# Shaping a minibinder for a MOSC domain-containing protein

A cysteine, set between a proline and the start of a helix, is the landmark of this site on the target, a MOSC domain-containing protein. The loops and helices around it mix charged, polar and nonpolar side chains. The binder is a 90-residue minibinder.

Target sequence: MIVERIFISPERGADQVERQHIAVQDGMGILGDRNFGKHTQQGQNITLVEAEEIERFCALFSRSTDFSLTRRNLVTRGVRLNDLVNVEFSIGNVRLRGVELCEPCALLGNHLSSGSLTPAAVIKHWVHRGGLFADILGSGAIVRGSPIETDA

Starting binder sequence: SAEERAIANAKFAGLSKEYEEYMTDPDLFEQQPQLFLEIAKSILARSESTYANYGNYLKYRARRKLGNYIDVLKIFVKEQKERLEAAGLQ

A model of the two together, with the target as the first chain:
């Protein structure tokens, strides 16, 4: 169970930028990310998505793999993020808490649609596969390859 | 008021439950398109009414979820109507 890829978006509407490492702050999120320090939504410090679900989508619909396509911050490998809702876990030395699933929105449906792949089909595919909203419980650094550890 | 917030929360909770039960069911969408469309139209109309009349009484996250339900339901209704028209004779 690892963090395989890391992405941020420095401002609203900007393209995702890949990072090898990030600094995170307790209760605030990722330094340099567009959502850093926003207090209007609990569980919005950081977002995670499974590499396996991205690969599955891209393979099923004959698309080149793009790990930034869901605009989540952390792309994980070997962990079932759906099992982490309301669960504390670690990435390296950073404590996190899973808050809620990232369910597909209309924007995702329209953005990822192409050819015969309709917005509705995209939305249906990503139901319960879109990843996890989480909170940062302790400041630290997350690096590409950081281990993910659960207490179970 | 506290009463209006309670009404808003109850309406949102009911719509959220129906949305999660029916709109995420791949078998209903694919195998019962007429039934799916009827349910989607019902949830959409009630979601739009709740958003317009009670949206300001919902917590921020619940209001955003309700807005997302409306936007997704419009996509589902449009596509199921088109699918039925293509398969049906009018």
């Amino acid at each position: 169970m690892i963090v395989e890829r890391i992405f941020i978006s420095p401002e609203r509407g900007a393209d995702q930028v890949e990072r090898q490492h990030i600094a995170v702050q307790d209760g605030m999120g990722i330094l340099g990310d567009r959502n850093f320090g926003k207090h209007t939504q609990q569980g919005q410090n950081i977002t995670l998505v499974e590499a396996e679900e991205i690969e599955r989508f891209c393979a099923l619909f004959s698309r080149s793999t793009d790990f930034s396509l869901t605009r989540r911050n952390l792309v994980t490998r070997g962990v079932r993020l759906n099992d982490l809702v309301n669960v504390e876990f670690s990435i390296g030395n950073v404590r996190l808490r899973g808050v809620e699933l990232c369910e597909p929105c209309a924007l995702l449906g329209n953005h990822l649609s192409s050819g015969s792949l309709t917005p509705a089909a995209v939305i249906k595919h990503w139901v319960h596969r879109g990843g996890l909203f989480a909170d940062i419980l302790g400041s630290g650094a997350i690096v590409r390859g950081s281990p993910i550890e659960t207490d179970a | 008021s506290a009463e209006e917030r309670a009404i808003a929360n109850a309406k949102f909770a009911g719509l959220s439950k129906e949305y999660e039960e029916y709109m995420t069911d791949p078998d209903l969408f694919e195998q019962q398109p007429q039934l799916f469309l009827e349910i989607a139209k019902s949830i959409l109309a009630r979601s739009e009414s709740t958003y317009a009349n009670y949206g300001n009484y919902l917590k921020y996250r619940a209001r955003r979820k309700l807005g997302n339900y409306i936007d997704v339901l419009k996509i589902f209704v449009k596509e199921q109507k088109e699918r039925l028209e293509a398969a049906g004779l009018q």

Each candidate carries one or two binder mutations and is compared with the template, the best design so far. All structures and outcomes here are computed guesses, presumably reasonable but not measured.

## 1. Position 79

Problem: What does asparagine in place of Glu79, in the binder's third helix, do?

Solution: The candidate scores far below the template. Glu79 rests against target Thr118 and Ala120, hydrogen bonding to the threonine and to the alanine's backbone. With asparagine, no reliable binding pose is predicted, perhaps because the shorter, neutral side chain cannot make those bonds.

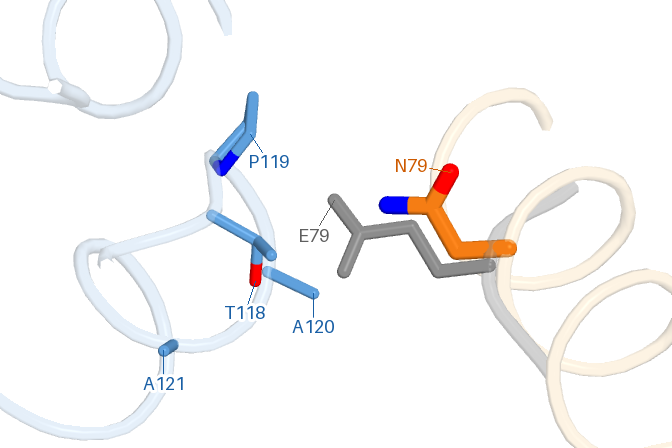
Asparagine in place of Glu79, overlaid on the template's pose near target Thr118 and Ala120, with the old side chain gray, the new one orange and target residues blue. Dashes in these pictures mark polar contacts in a single prediction; the text goes by what most predictions agree on, which may be fewer bonds.

## 2. Position 20

Problem: How does glutamine in place of Glu20, in the first helix, fare?

Solution: It ranks higher and becomes the template. Glu20 only grazes target His128, whereas Gln20 hydrogen bonds to target Glu103. An amide can donate a hydrogen bond to a carboxylate that glutamate would repel, which may explain the gain.

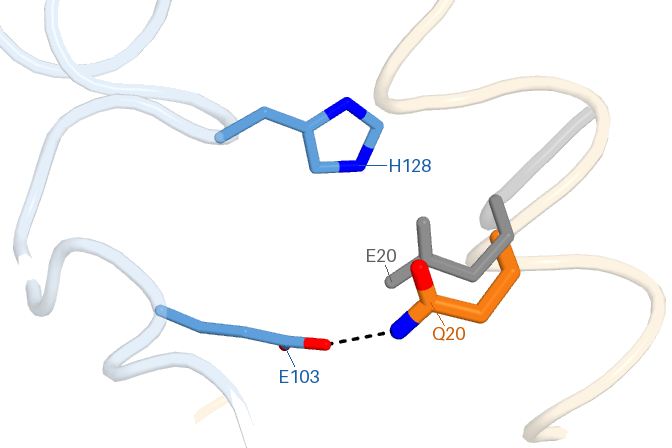
Glutamine in place of Glu20, with target Glu103 and His128.

## 3. Position 65

Problem: What follows from alanine in place of Lys65, in the third helix?

Solution: This candidate ranks far lower. Lys65 forms a salt bridge with Glu100, on a target strand, while the small, uncharged alanine finds no lasting partner. The bond from binder Gln20 to target Glu103 also disappears, so both losses may contribute.

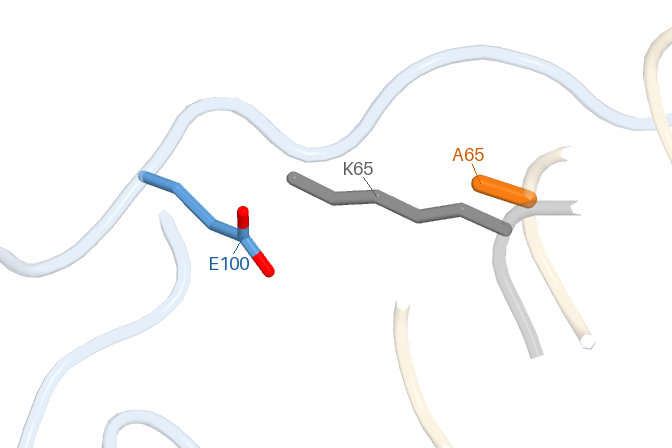
Alanine in place of Lys65, with target Glu100.

## 4. Position 68

Problem: Where does phenylalanine in place of Asn68, in the third helix, rank?

Solution: It ranks lower than the template. Asn68 lies against target Cys105, a contact the larger ring does not keep. Elsewhere, binder Gln20 gains a hydrogen bond to target His128, Met23 takes over from Thr24 against target Val127, and Phe29 leaves target Lys124. With so many shifts, the cause is uncertain.

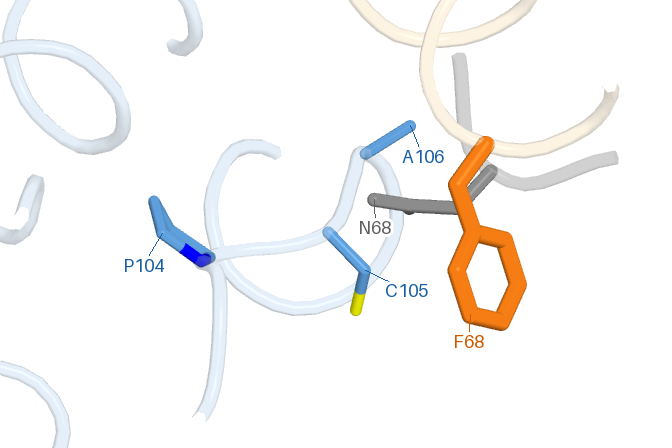
Phenylalanine in place of Asn68, with target Pro104, Cys105 and Ala106.

## 5. Positions 61 and 79

Problem: What happens with valine in place of Arg61 and leucine in place of Glu79, both in the third helix?

Solution: The pair scores far below the template, with no dependable pose. Arg61 lies along target Gln42 and Gln44 and forms a salt bridge with target Glu100, while Glu79 bonds to target Thr118 and Ala120. Nonpolar side chains can supply neither bridge nor bonds, though each mutation's share of the loss is unknown.

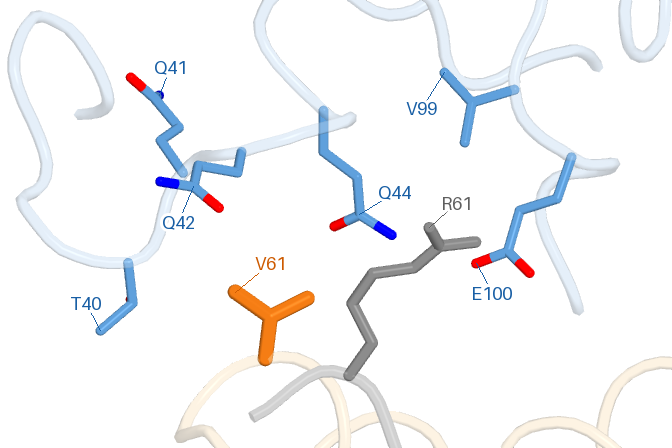
Valine in place of Arg61, with target Gln41, Gln42, Gln44 and Glu100.

## 6. Positions 20 and 29

Problem: How do glutamate in place of Gln20, in the first helix, and glutamate in place of Phe29, in a loop, fare together?

Solution: They score above the template, and both carry forward. Position 20 trades its hydrogen bond to target Glu103 for one to His128. Where Phe29 leans on target Ala120 and Lys124, Glu29 forms a salt bridge with that lysine. Binder Asn68 also gains a bond to the backbone of target Pro104, Met23 replaces Thr24 against target Val127, and Ile75 loses touch with target Ile123.

Because position 20 is back to its original residue, Glu29 alone separates this candidate from the start. The gain over the start therefore belongs to it, probably through charge pairing.

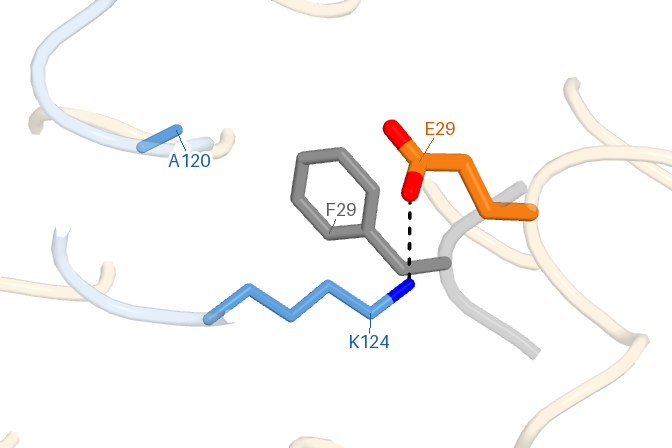
Glutamate in place of Phe29, with target Ala120 and Lys124.

## 7. Positions 72 and 79

Problem: What comes of phenylalanine in place of Val72 and isoleucine in place of Glu79, both in the third helix?

Solution: The candidate ranks far lower and cannot be placed on the target with confidence. Val72 nestles against target Cys105, Ala106 and Ile123, where a ring may be too bulky. However, losing Glu79's hydrogen bonds to target Thr118 and Ala120 could be enough by itself.

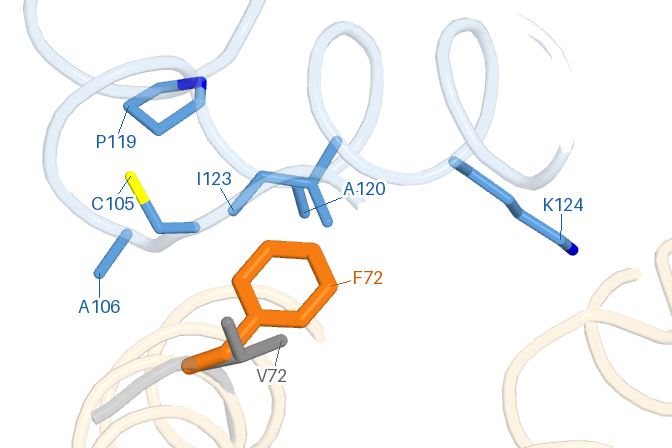
Phenylalanine in place of Val72, overlaid on the template's pose near target Cys105, Ala106 and Ile123.

## 8. Positions 20 and 76

Problem: What is the effect of glutamine in place of Glu20 and histidine in place of Phe76, in the first and third helices?

Solution: Together they score far below the template. Phe76 covers target Ala120, Ile123 and Lys124, but the smaller, more polar histidine reaches only Ala120. Gln20 gives up the hydrogen bond to target His128 and merely brushes it and Glu103. Since glutamine helps in candidate 2, histidine is the likelier cause, although it is not tested alone.

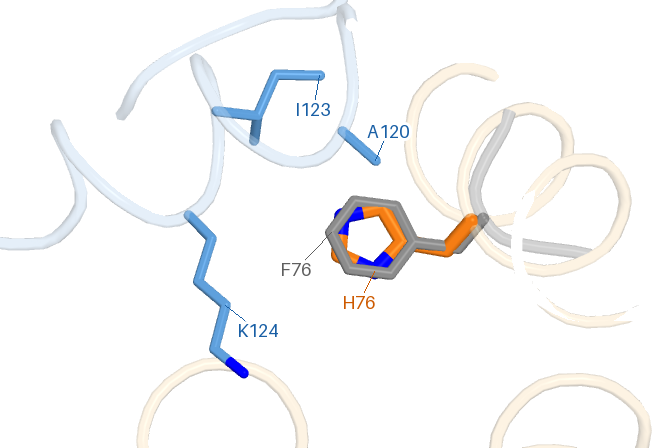
Histidine in place of Phe76, with target Ala120, Ile123 and Lys124.

## 9. Positions 68 and 69

Problem: Where do tyrosine in place of Asn68 and arginine in place of Tyr69, neighbours in the third helix, leave the design?

Solution: It ranks higher, and both mutations join the template. Asn68 touches target Cys105 and bonds to the backbone of Pro104, whereas Tyr68 holds no consistent contact. Tyr69 has no regular partner either, but Arg69 forms a salt bridge with target Glu103. That bridge plausibly outweighs the lost contacts, though neither mutation is isolated.

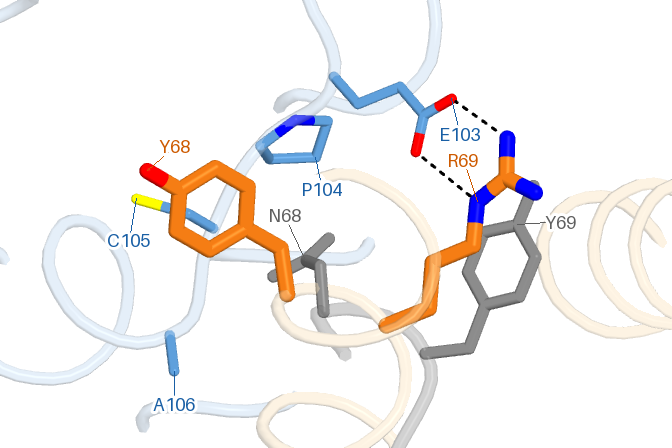
Tyrosine in place of Asn68 and arginine in place of Tyr69, with target Glu103, Pro104 and Cys105.

## 10. Positions 20 and 79

Problem: How does the design respond to histidine in place of Glu20 and arginine in place of Glu79?

Solution: It scores far below the template, and its pose becomes uncertain. Glu20 hydrogen bonds to target His128, and Glu79 to target Thr118 and Ala120. Backbone amides at the start of a helix, where Ala120 sits, generally suit a negative acceptor, so arginine is probably a poor match. Histidine's part cannot be separated.

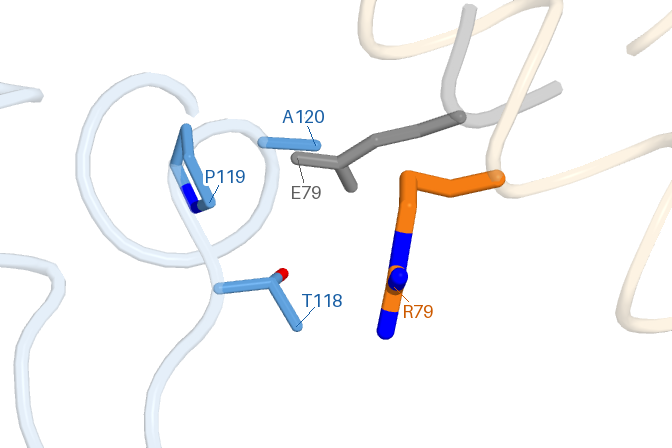
Arginine in place of Glu79, with target Thr118, Pro119 and Ala120.

## 11. Position 76

Problem: What does lysine in place of Phe76 do in the third helix?

Solution: The candidate ranks far lower, with no convincing pose. The phenyl ring sits against target Ala120, Ile123 and Lys124. A flexible, charged side chain presumably covers this largely nonpolar patch poorly, and it may also repel the target's lysine.

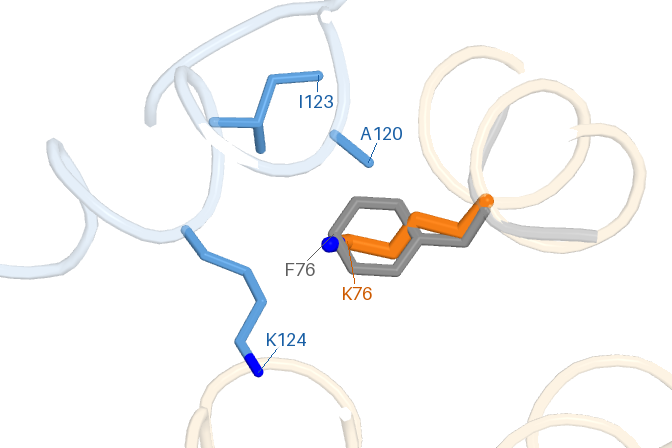
Lysine in place of Phe76, overlaid on the template's pose near target Ala120, Ile123 and Lys124.

## 12. Positions 29 and 65

Problem: How do tryptophan in place of Glu29, in the loop, and tyrosine in place of Lys65, in the third helix, compare with the template?

Solution: They score far below it. Trp29 rests on target Ala120 and Lys124, and Tyr65 touches and hydrogen bonds to target Glu100, but the salt bridges to Lys124 and Glu100 are gone. So is binder Arg69's bridge to target Glu103. Meanwhile, binder Thr24 replaces Met23 against target Val127, and Ile75 regains target Ile123. Added packing apparently does not make up for lost charge pairs.

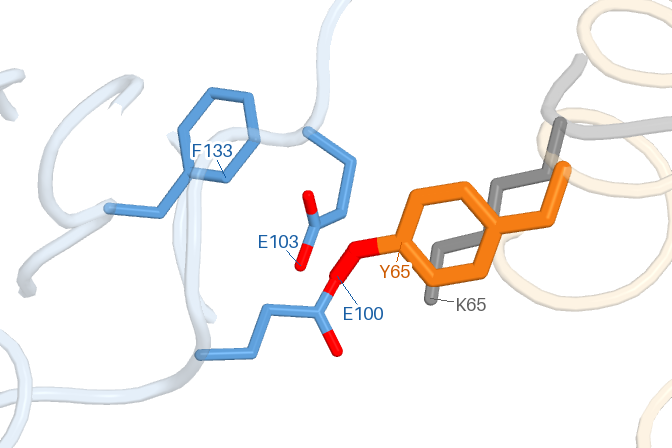
Tyrosine in place of Lys65, with target Glu100, Glu103 and Phe133.

## 13. Position 72

Problem: What happens with isoleucine in place of Val72, in the third helix?

Solution: The result ranks far lower. Both side chains touch target Cys105 and Ile123, and the only loss elsewhere is binder Met23's contact with target Val127. The extra carbon may crowd a tight fit, but the contacts do not explain so large a drop.

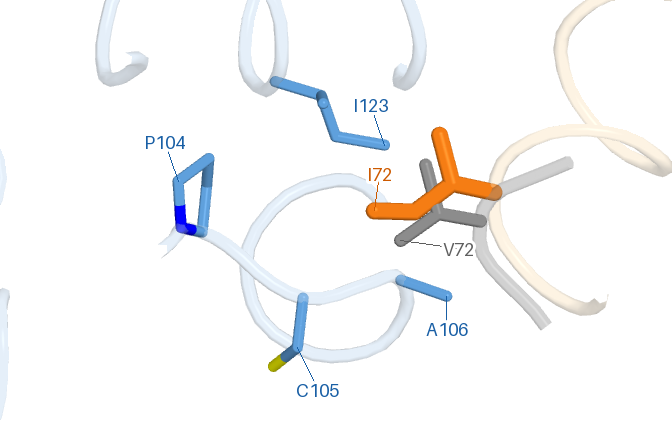
Isoleucine in place of Val72, with target Cys105, Ala106 and Ile123.

## 14. Positions 29 and 76

Problem: Where does a candidate with valine in place of Glu29 and histidine in place of Phe76 rank?

Solution: It ranks far lower, and no trustworthy pose emerges. Valine cannot reproduce Glu29's salt bridge with target Lys124, and histidine is more polar than the ring that covers target Ala120, Ile123 and Lys124. Either mutation, or both, could be responsible.

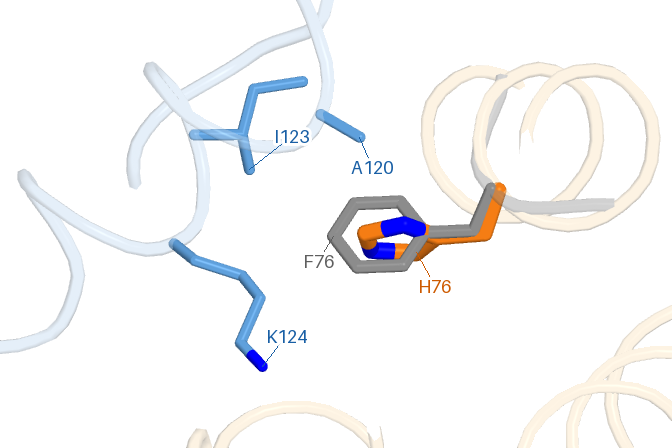
Histidine in place of Phe76, overlaid on the template's pose near target Ala120, Ile123 and Lys124.

## 15. Positions 61 and 71

Problem: What follows from leucine in place of Arg61 and valine in place of Asp71, both in the third helix?

Solution: This pair scores far below the template and lacks a well-defined pose. Arg61 forms a salt bridge with target Glu100, bonds to the backbone of target Gln42, and uses its own backbone to bond to target Gln41. Asp71 hardly meets target Ala106. Losing arginine thus seems the likelier cause, though valine also tends to destabilize helices.

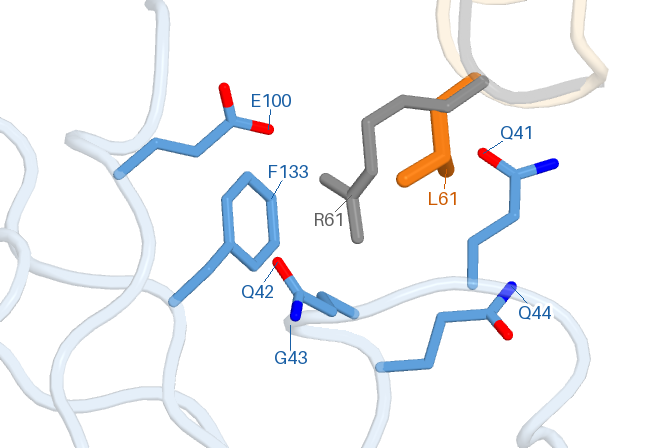
Leucine in place of Arg61, overlaid on the template's pose near target Gln41, Gln42 and Glu100.

## What does this target want from a binder?

The best design is candidate 9, which ranks far higher than the start and has a confidently predicted interface. It differs from the start by Glu29, Tyr68 and Arg69.

Final binder sequence: SAEERAIANAKFAGLSKEYEEYMTDPDLEEQQPQLFLEIAKSILARSESTYANYGNYLKYRARRKLGYRIDVLKIFVKEQKERLEAAGLQ

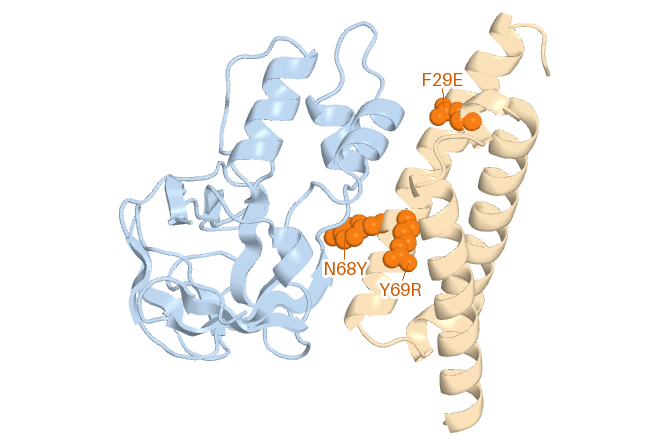
The whole final complex, with the target pale blue, the binder pale orange and side chains that differ from the start as orange spheres.

The predictions favor an interface carried mainly by the binder's third helix. It begins with positive side chains: Arg61 and Lys65 pair with target Glu100, and Arg69 with target Glu103, while Tyr60 rests on target Gln41. A nonpolar stretch follows, with compact Val72 against target Cys105 and Ile123, Ile75 against target Ala106, Pro119 and Ala120, and Phe76 across target Ala120, Ile123 and Lys124. Glu79 then supplies hydrogen bonds to target Thr118 and the backbone of Ala120.

Outside that helix, the predictions favor an acidic residue at binder position 29, facing target Lys124. Binder Met23 touches target Val127, and position 20 appears to suit a hydrogen-bonding side chain whose partner depends on the surrounding design.

The mutations to avoid are those that remove the salt bridges, replace Glu79, enlarge Val72 or put a polar residue at position 76. Every candidate with such a mutation, alone or in a pair, ranks far lower in the predictions.